The target is a DeoR family transcriptional regulator from Enterobacterales.

Target sequence: MSQQRPDRIKQMLHYLWQHRHLSTQQAIELFGYAEATVRRDFHYIASRYPGMVSGHGSIDLDDGTED

Starting nanobody, numbered sequentially along the chain: QVQLVESGGGLVQAGGSLRLSCAVSGRSFSRHTMGWFRQAPGKEREFVAGILWSGGTTYVADSAKGRFTISRDNAKNSVYLQMDSLKPEDTALYYCAAVSLTPPDELPDEDLYAYWGQGTQVTVSS

Computed backbone of the complex, before any changes:
């Protein structure tokens, strides 16, 4: 069975809270997801999480906690 | 770079009260959803209470409903757990946890909290 969207989303969120940046290529290399899936997930995350900003080929956490 | 330090734990008689505090260092406390969790020896950690970053809506676990109250003071970068009518079953290590800018109408699952304190011990004797 393919991994469900909630598990995939949680994995990306954990990465973002630790590293504050995730590119499409990084998600493919680290997690093995298809590019189209990753791009849709970035848009979904950015639509739900106010501090997440999706850009061209990446997503960033901007929540004001970094220097 | 958010650090959490719990305090206020201790030994108390059944029926008594304690107030736990969680001091949050770092920037942007007001943008964090906060939660209290607890873990008794030999048991899994469980949710106790949470308070959303947006709007201040609170949630309390069924086992603590009517007895525990969560609150926050953004000016003091602190979150509190007022615990009344304590029972021996409340004996546990209590943890404060935080995560930024969650959906404004949704308390996150435990595994989504990004920052955790070291815990403060609450022991309720009969």

All structures and effects described here are computed predictions, and none has been measured in an experiment.

## Design 1: R27Y

We begin in the nanobody's CDR1 with R27Y, and predicted affinity is far lower. Arg27 forms a salt bridge with the target's Asp67, whereas the tyrosine variant cannot be placed on the target reliably. A neutral ring is probably a poor replacement for a positive charge beside this acidic loop. The starting design remains our best so far, the incumbent.

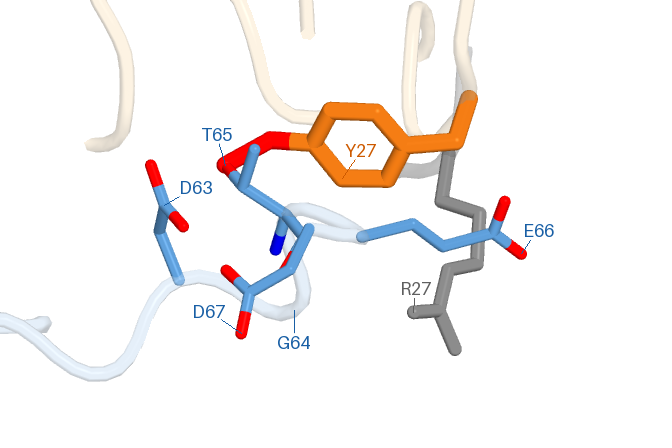
R27Y, with the old side chain in gray, the new one in orange, and target residues Asp63 to Asp67 in blue. In every panel, a dashed line is a polar contact in that particular model; only those that persist from model to model count as bonds in the text.

## Design 2: D111Y

In CDR3, D111Y is expected to enhance affinity. Asp111 makes a salt bridge with the target's Lys10 and a backbone hydrogen bond to its His14. Tyrosine keeps the backbone bond and trades the salt bridge for packing against Lys10 and His14, while the binder's Ser100 gains a backbone hydrogen bond to target Trp17. A broad aromatic face seems to be worth more here than a charge pair. We carry D111Y forward.

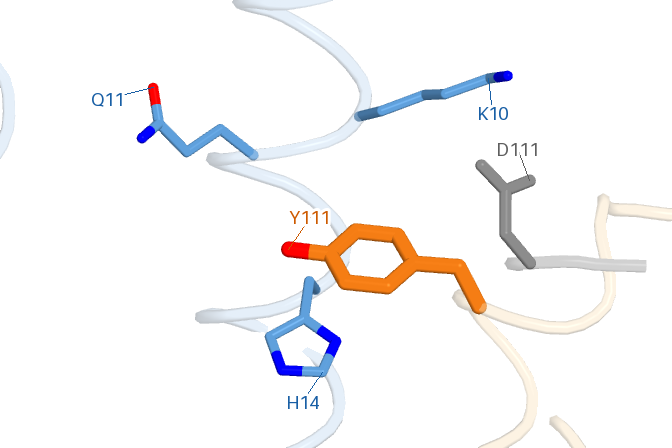
D111Y beside the target's Lys10, Gln11 and His14.

## Design 3: R31G

With R31G in CDR1, predicted binding is much weaker than the incumbent's. Arg31 lies against the target's Asp63 and hydrogen-bonds to its backbone; with glycine, no dependable complex emerges. Glycine has no side chain to reach the target and may also loosen the loop. We keep arginine.

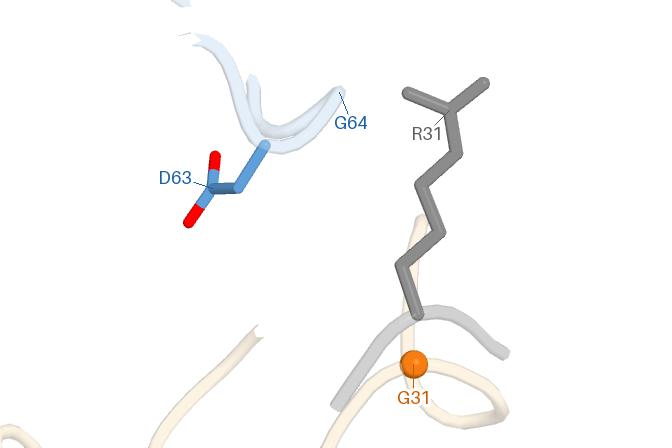
R31G near target residues Asp63 and Gly64.

## Design 4: E106D

The CDR3 substitution E106D is expected to reduce affinity sharply. Glu106 forms a salt bridge with the target's Arg48. Aspartate has the same charge but is one methylene shorter, so reach may be the problem, although the variant's binding geometry is too uncertain to confirm this. Glutamate stays.

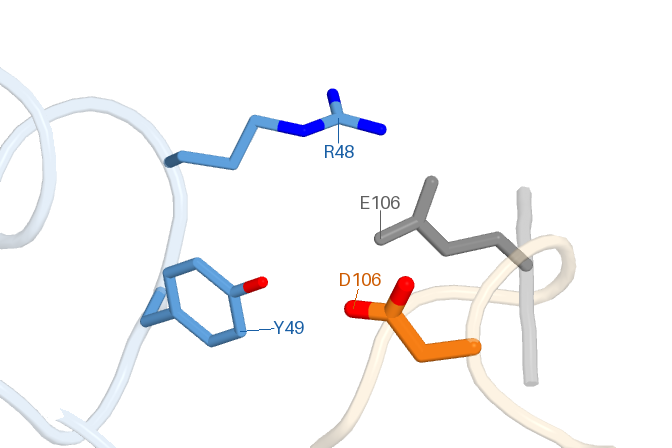
E106D laid onto the incumbent's pose, with target residues Arg48 and Tyr49.

## Design 5: S100V

Next comes S100V, also in CDR3, and predicted affinity is much lower. Ser100 hydrogen-bonds to the target's Trp17 and Asp63. Valine retains the backbone bond to Trp17 and rests against target Leu61 and Asp63, but it has no hydroxyl for the other bonds.

The damage spreads: the binder's Ser28 loses its hydrogen bonds to the target backbone at Asp63 and Gly64, and the binder's Leu101 comes away from target Pro50. This suggests that serine helps hold the surrounding interface in register, and we retain it.

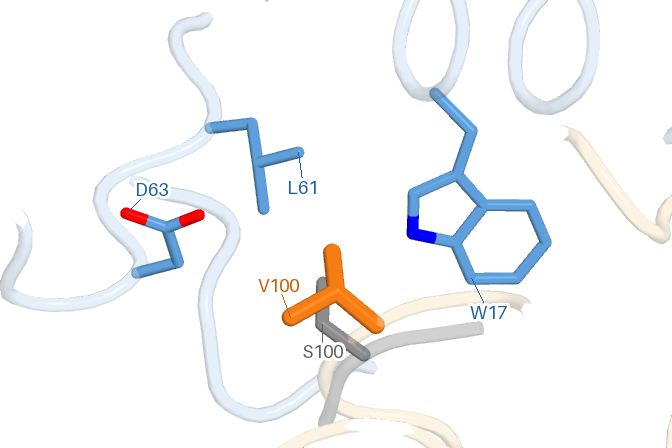
S100V among the target's Trp17, Leu61 and Asp63.

## Design 6: L101N

One residue along, L101N makes predicted binding far weaker. Leu101 nestles against the target's Pro50, Gly51 and Asp63, and the asparagine variant finds no well-defined placement. A polar amide is presumably ill suited to covering the nonpolar proline ring. The incumbent stands.

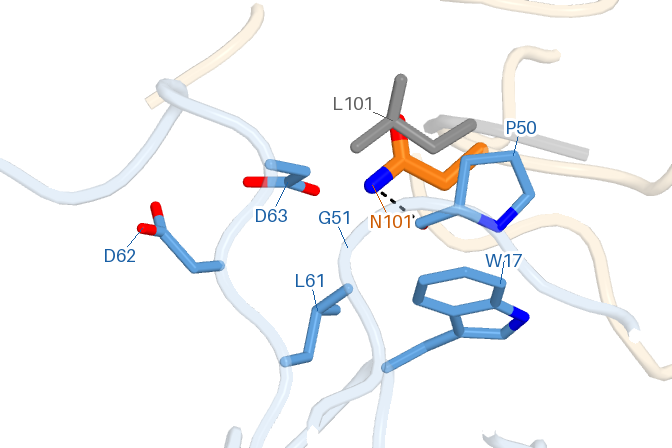
L101N with nearby target residues, including Pro50, Gly51 and Asp63.

## Design 7: S28Y

Back in CDR1, predicted affinity is lower with S28Y. Ser28 hydrogen-bonds to the target backbone at Asp63 and Gly64, while tyrosine simply leans on Gly64. That limited packing apparently does not repay the lost bonds, so we set the substitution aside.

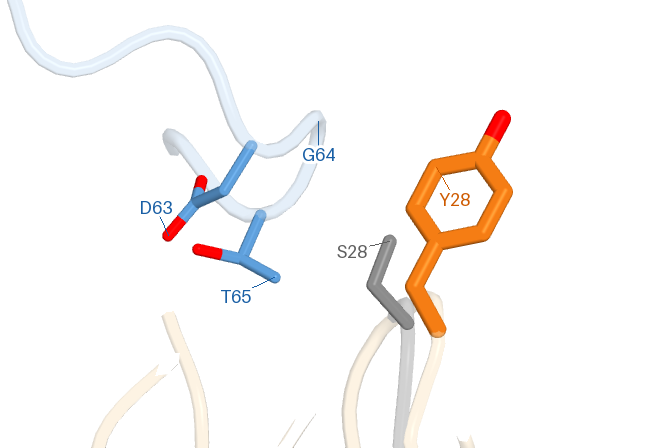
S28Y next to the target's Asp63, Gly64 and Thr65.

## Design 8: Y113I

Y113I, in CDR3, is expected to reduce affinity greatly. Tyr113 only grazes the target's Gln18, yet with isoleucine the model cannot settle on a complex. The contacts do not explain so large an effect. We keep tyrosine.

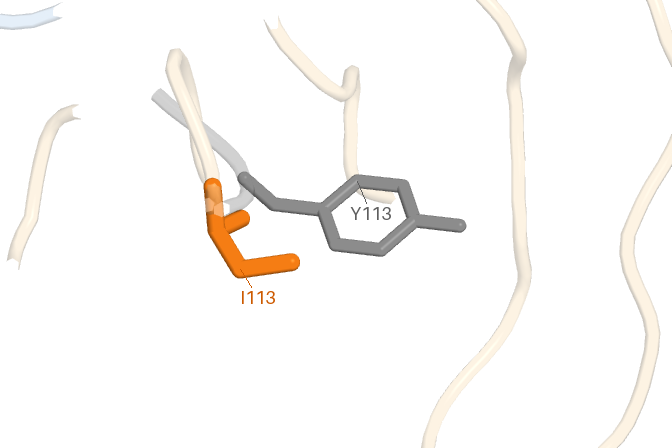
Y113I overlaid on the incumbent's pose, with no target residue close enough to be drawn.

## Design 9: P103F

Predicted binding is much weaker when CDR3 carries P103F. Pro103 sits against the target's Arg48 and Tyr49, and the phenylalanine variant has no trustworthy bound arrangement. The larger ring may not fit, or the loop may need proline's restricted backbone. Proline stays.

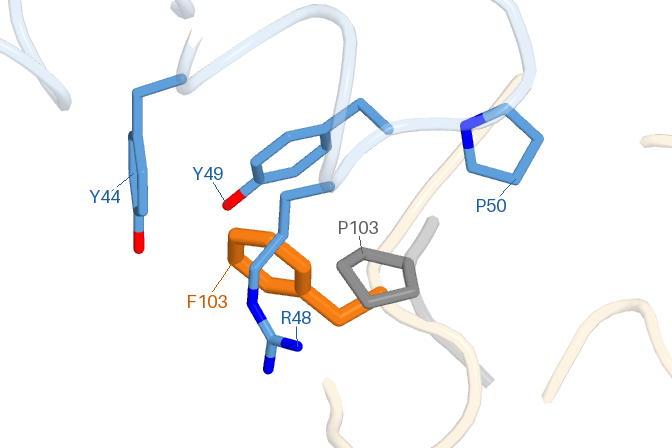
P103F placed on the incumbent's pose, beside target residues Tyr44, Arg48, Tyr49 and Pro50.

## Design 10: L112M

For L112M in CDR3, predicted affinity is far lower. Leu112 fits against Lys10, Leu13, His14 and Trp17, along one face of a target helix. Methionine keeps only Trp17 from that group and touches the target's Tyr49 instead.

Elsewhere, the binder's Asp109 loses its salt bridge to target Lys10, its Tyr111 stops packing against target His14, and its Ser100 loses a hydrogen bond to target Trp17. New contact between binder Ser28 and target Gly64 does not compensate. Leucine's particular shape appears to seat CDR3 on the helix, and we retain it.

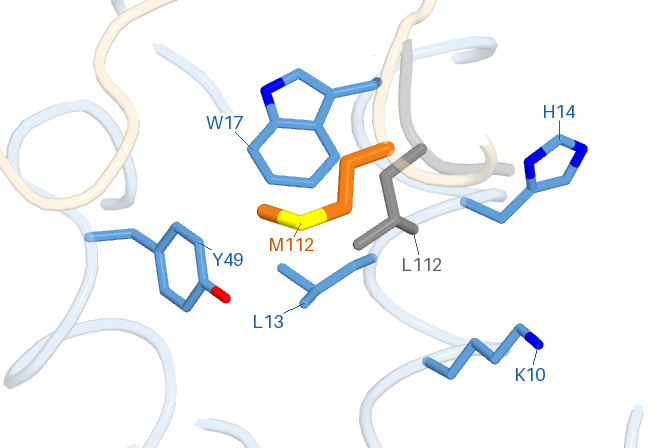
L112M with the target's Lys10, Leu13, His14, Trp17 and Tyr49.

## Design 11: Y111H

We return to position 111 with Y111H, which is expected to reduce affinity substantially. Like tyrosine, histidine touches the target's Lys10 and makes the backbone hydrogen bond to its His14, but the packing against His14 is gone. A new backbone hydrogen bond from binder Ala114 to target Gln18 does not rescue the design. The smaller, more polar ring probably covers this patch less well, so Tyr111 stays.

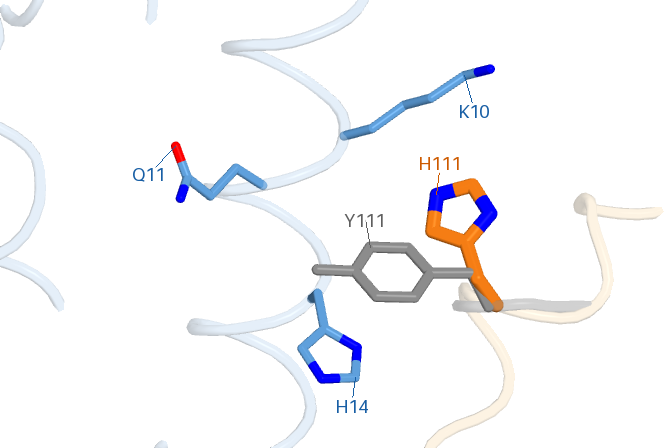
Y111H alongside target residues Lys10, Gln11 and His14.

## Design 12: S28Q

With S28Q in CDR1, predicted binding is stronger. Serine's hydrogen bonds to the target backbone at Asp63 and Gly64 give way to glutamine packing against Gly64 and Thr65. Recall that tyrosine also gives up those bonds, but contacts only Gly64. A slender, flexible side chain may follow this loop better than a rigid ring does. The incumbent is now D111Y+S28Q.

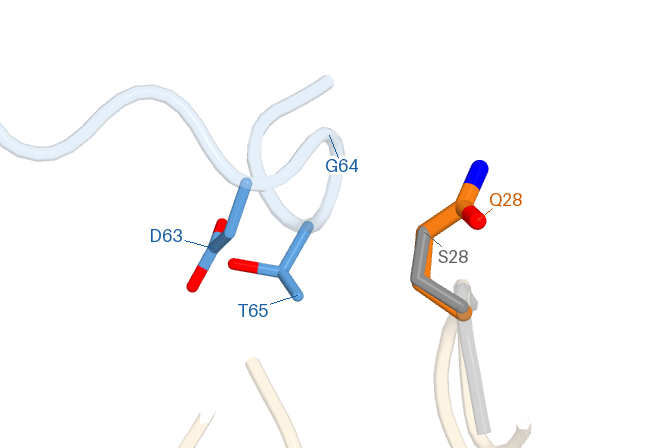
S28Q beside Asp63, Gly64 and Thr65 of the target.

## Design 13: S100E

Against this incumbent, S100E gives much lower predicted affinity. Glutamate keeps the backbone hydrogen bond to the target's Trp17 and packs against that residue. But where serine hydrogen-bonds to target Asp63, we now have negative charges close together, and repulsion is a likely cause.

Other contacts go too: binder Arg31 no longer packs against target Asp63, binder Leu101 leaves target Gly51, and binder Tyr111 loses its backbone bond to target His14. Neither glutamate nor valine offers serine's small hydroxyl, which we keep.

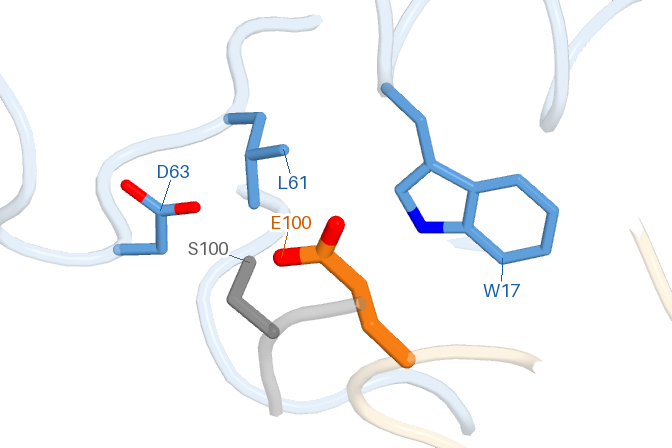
S100E with target residues Trp17, Leu61 and Asp63.

## Design 14: Y113K

Y113K leaves predicted binding far weaker. The tyrosine's contact with target Gln18 is marginal, but lysine, like isoleucine, yields no convincing complex. The contacts again offer no explanation; perhaps the ring supports the conformation of CDR3 itself. The incumbent is unchanged.

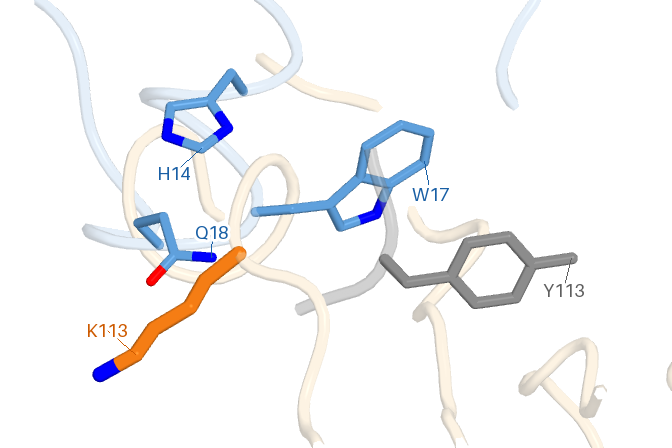
Y113K superimposed on the incumbent's pose, near the target's His14, Trp17 and Gln18.

## Design 15: L112I

L112I is expected to reduce affinity by a wide margin. Leucine contacts the target's Lys10, Leu13, His14 and Trp17, whereas the isoleucine variant's placement is uncertain. Isoleucine is the same size but branches closer to the backbone. Together with methionine, it suggests that hydrophobicity without the matching shape is not enough. Leucine stays.

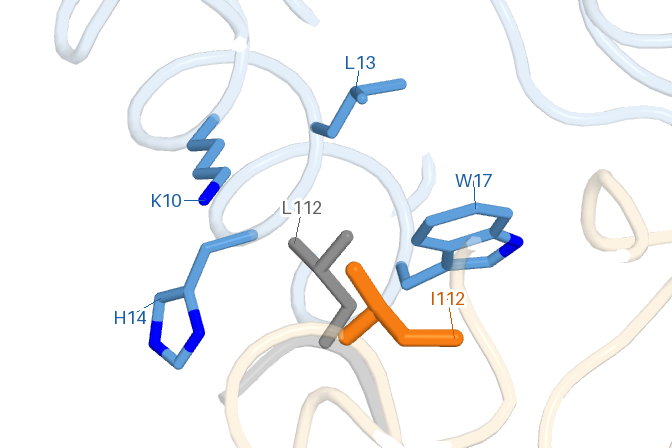
L112I laid onto the incumbent's pose, with target residues Lys10, Leu13, His14 and Trp17.

## Design 16: D105N

Predicted affinity is about the same with D105N in CDR3. Asp105 forms a salt bridge with the target's Arg48, while asparagine makes no persistent target contact. This bridge therefore looks dispensable, possibly because the binder's Glu106 pairs with the same arginine. With no clear gain, the incumbent keeps aspartate.

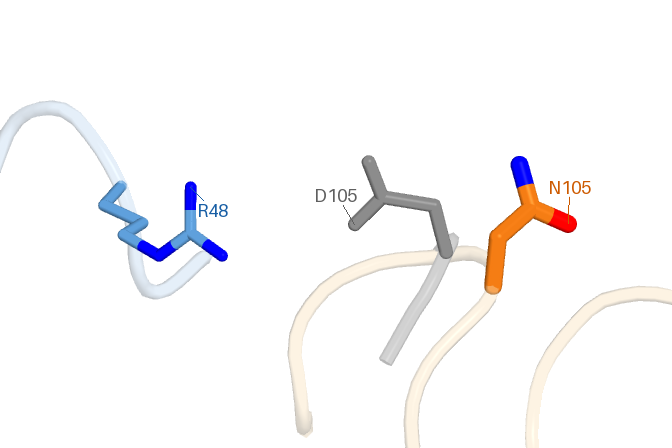
D105N and the target's Arg48.

## Design 17: L101F

With L101F, predicted binding is much weaker. Leucine fits against the target's Pro50, Gly51 and Asp63, but phenylalanine gives no reliable bound structure. Since the polar asparagine also fares badly, this site seems to call for both nonpolar character and moderate size. We retain leucine.

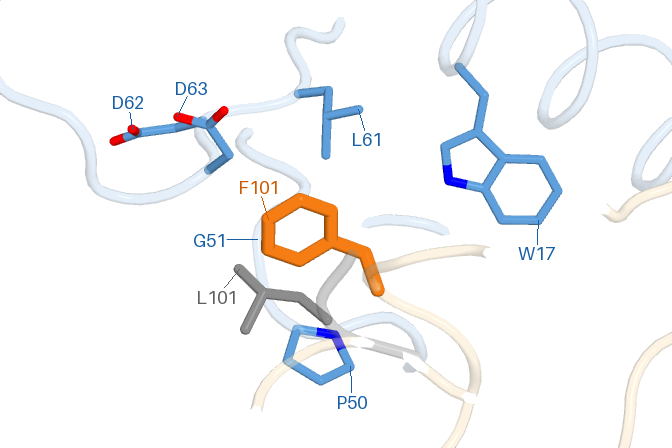
L101F amid target residues including Trp17, Pro50, Gly51 and Asp63.

## The final design and what the target wants

The best design overall is D111Y+S28Q. Its predicted affinity is far higher than that of the starting nanobody, though confidence in the modelled interface is only moderate.

Final sequence: QVQLVESGGGLVQAGGSLRLSCAVSGRQFSRHTMGWFRQAPGKEREFVAGILWSGGTTYVADSAKGRFTISRDNAKNSVYLQMDSLKPEDTALYYCAAVSLTPPDELPDEYLYAYWGQGTQVTVSS

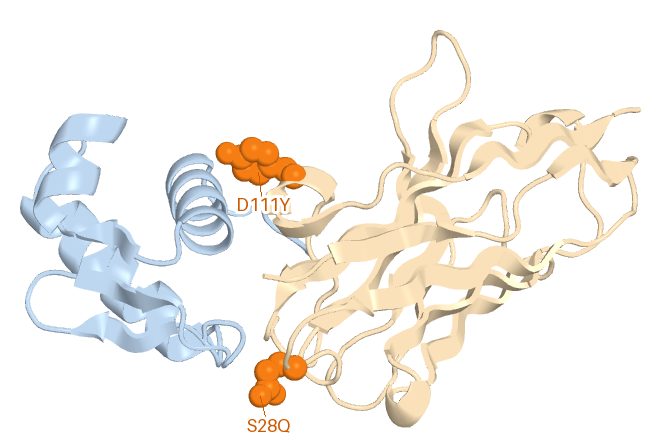
The final complex, with the target in pale blue, the binder in pale orange, and the binder's Gln28 and Tyr111 side chains as orange spheres.

The predictions favor an interface carried mainly by CDR3. Against the target helix bearing Lys10, His14 and Trp17, they prefer a broad tyrosine ring at binder position 111 and leucine's shape at 112. They favor a small hydroxyl at 100 beside target Asp63, a medium-sized aliphatic side chain at 101 against target Pro50, and proline at 103. Facing target Arg48, the binder's Glu106 appears to need its full length, while the charge at 105 is optional. Binder Tyr113 is worth keeping despite its scant contact.

In CDR1, the predictions favor flexible glutamine at 28 along the target's acidic loop, with arginine at 31 and at 27, although the Arg27 salt bridge is no longer seen in the final model. They argue against a negative charge next to target Asp63, against aromatic rings at binder positions 27, 28, 101 and 103, and against assuming that a conservative substitution is harmless.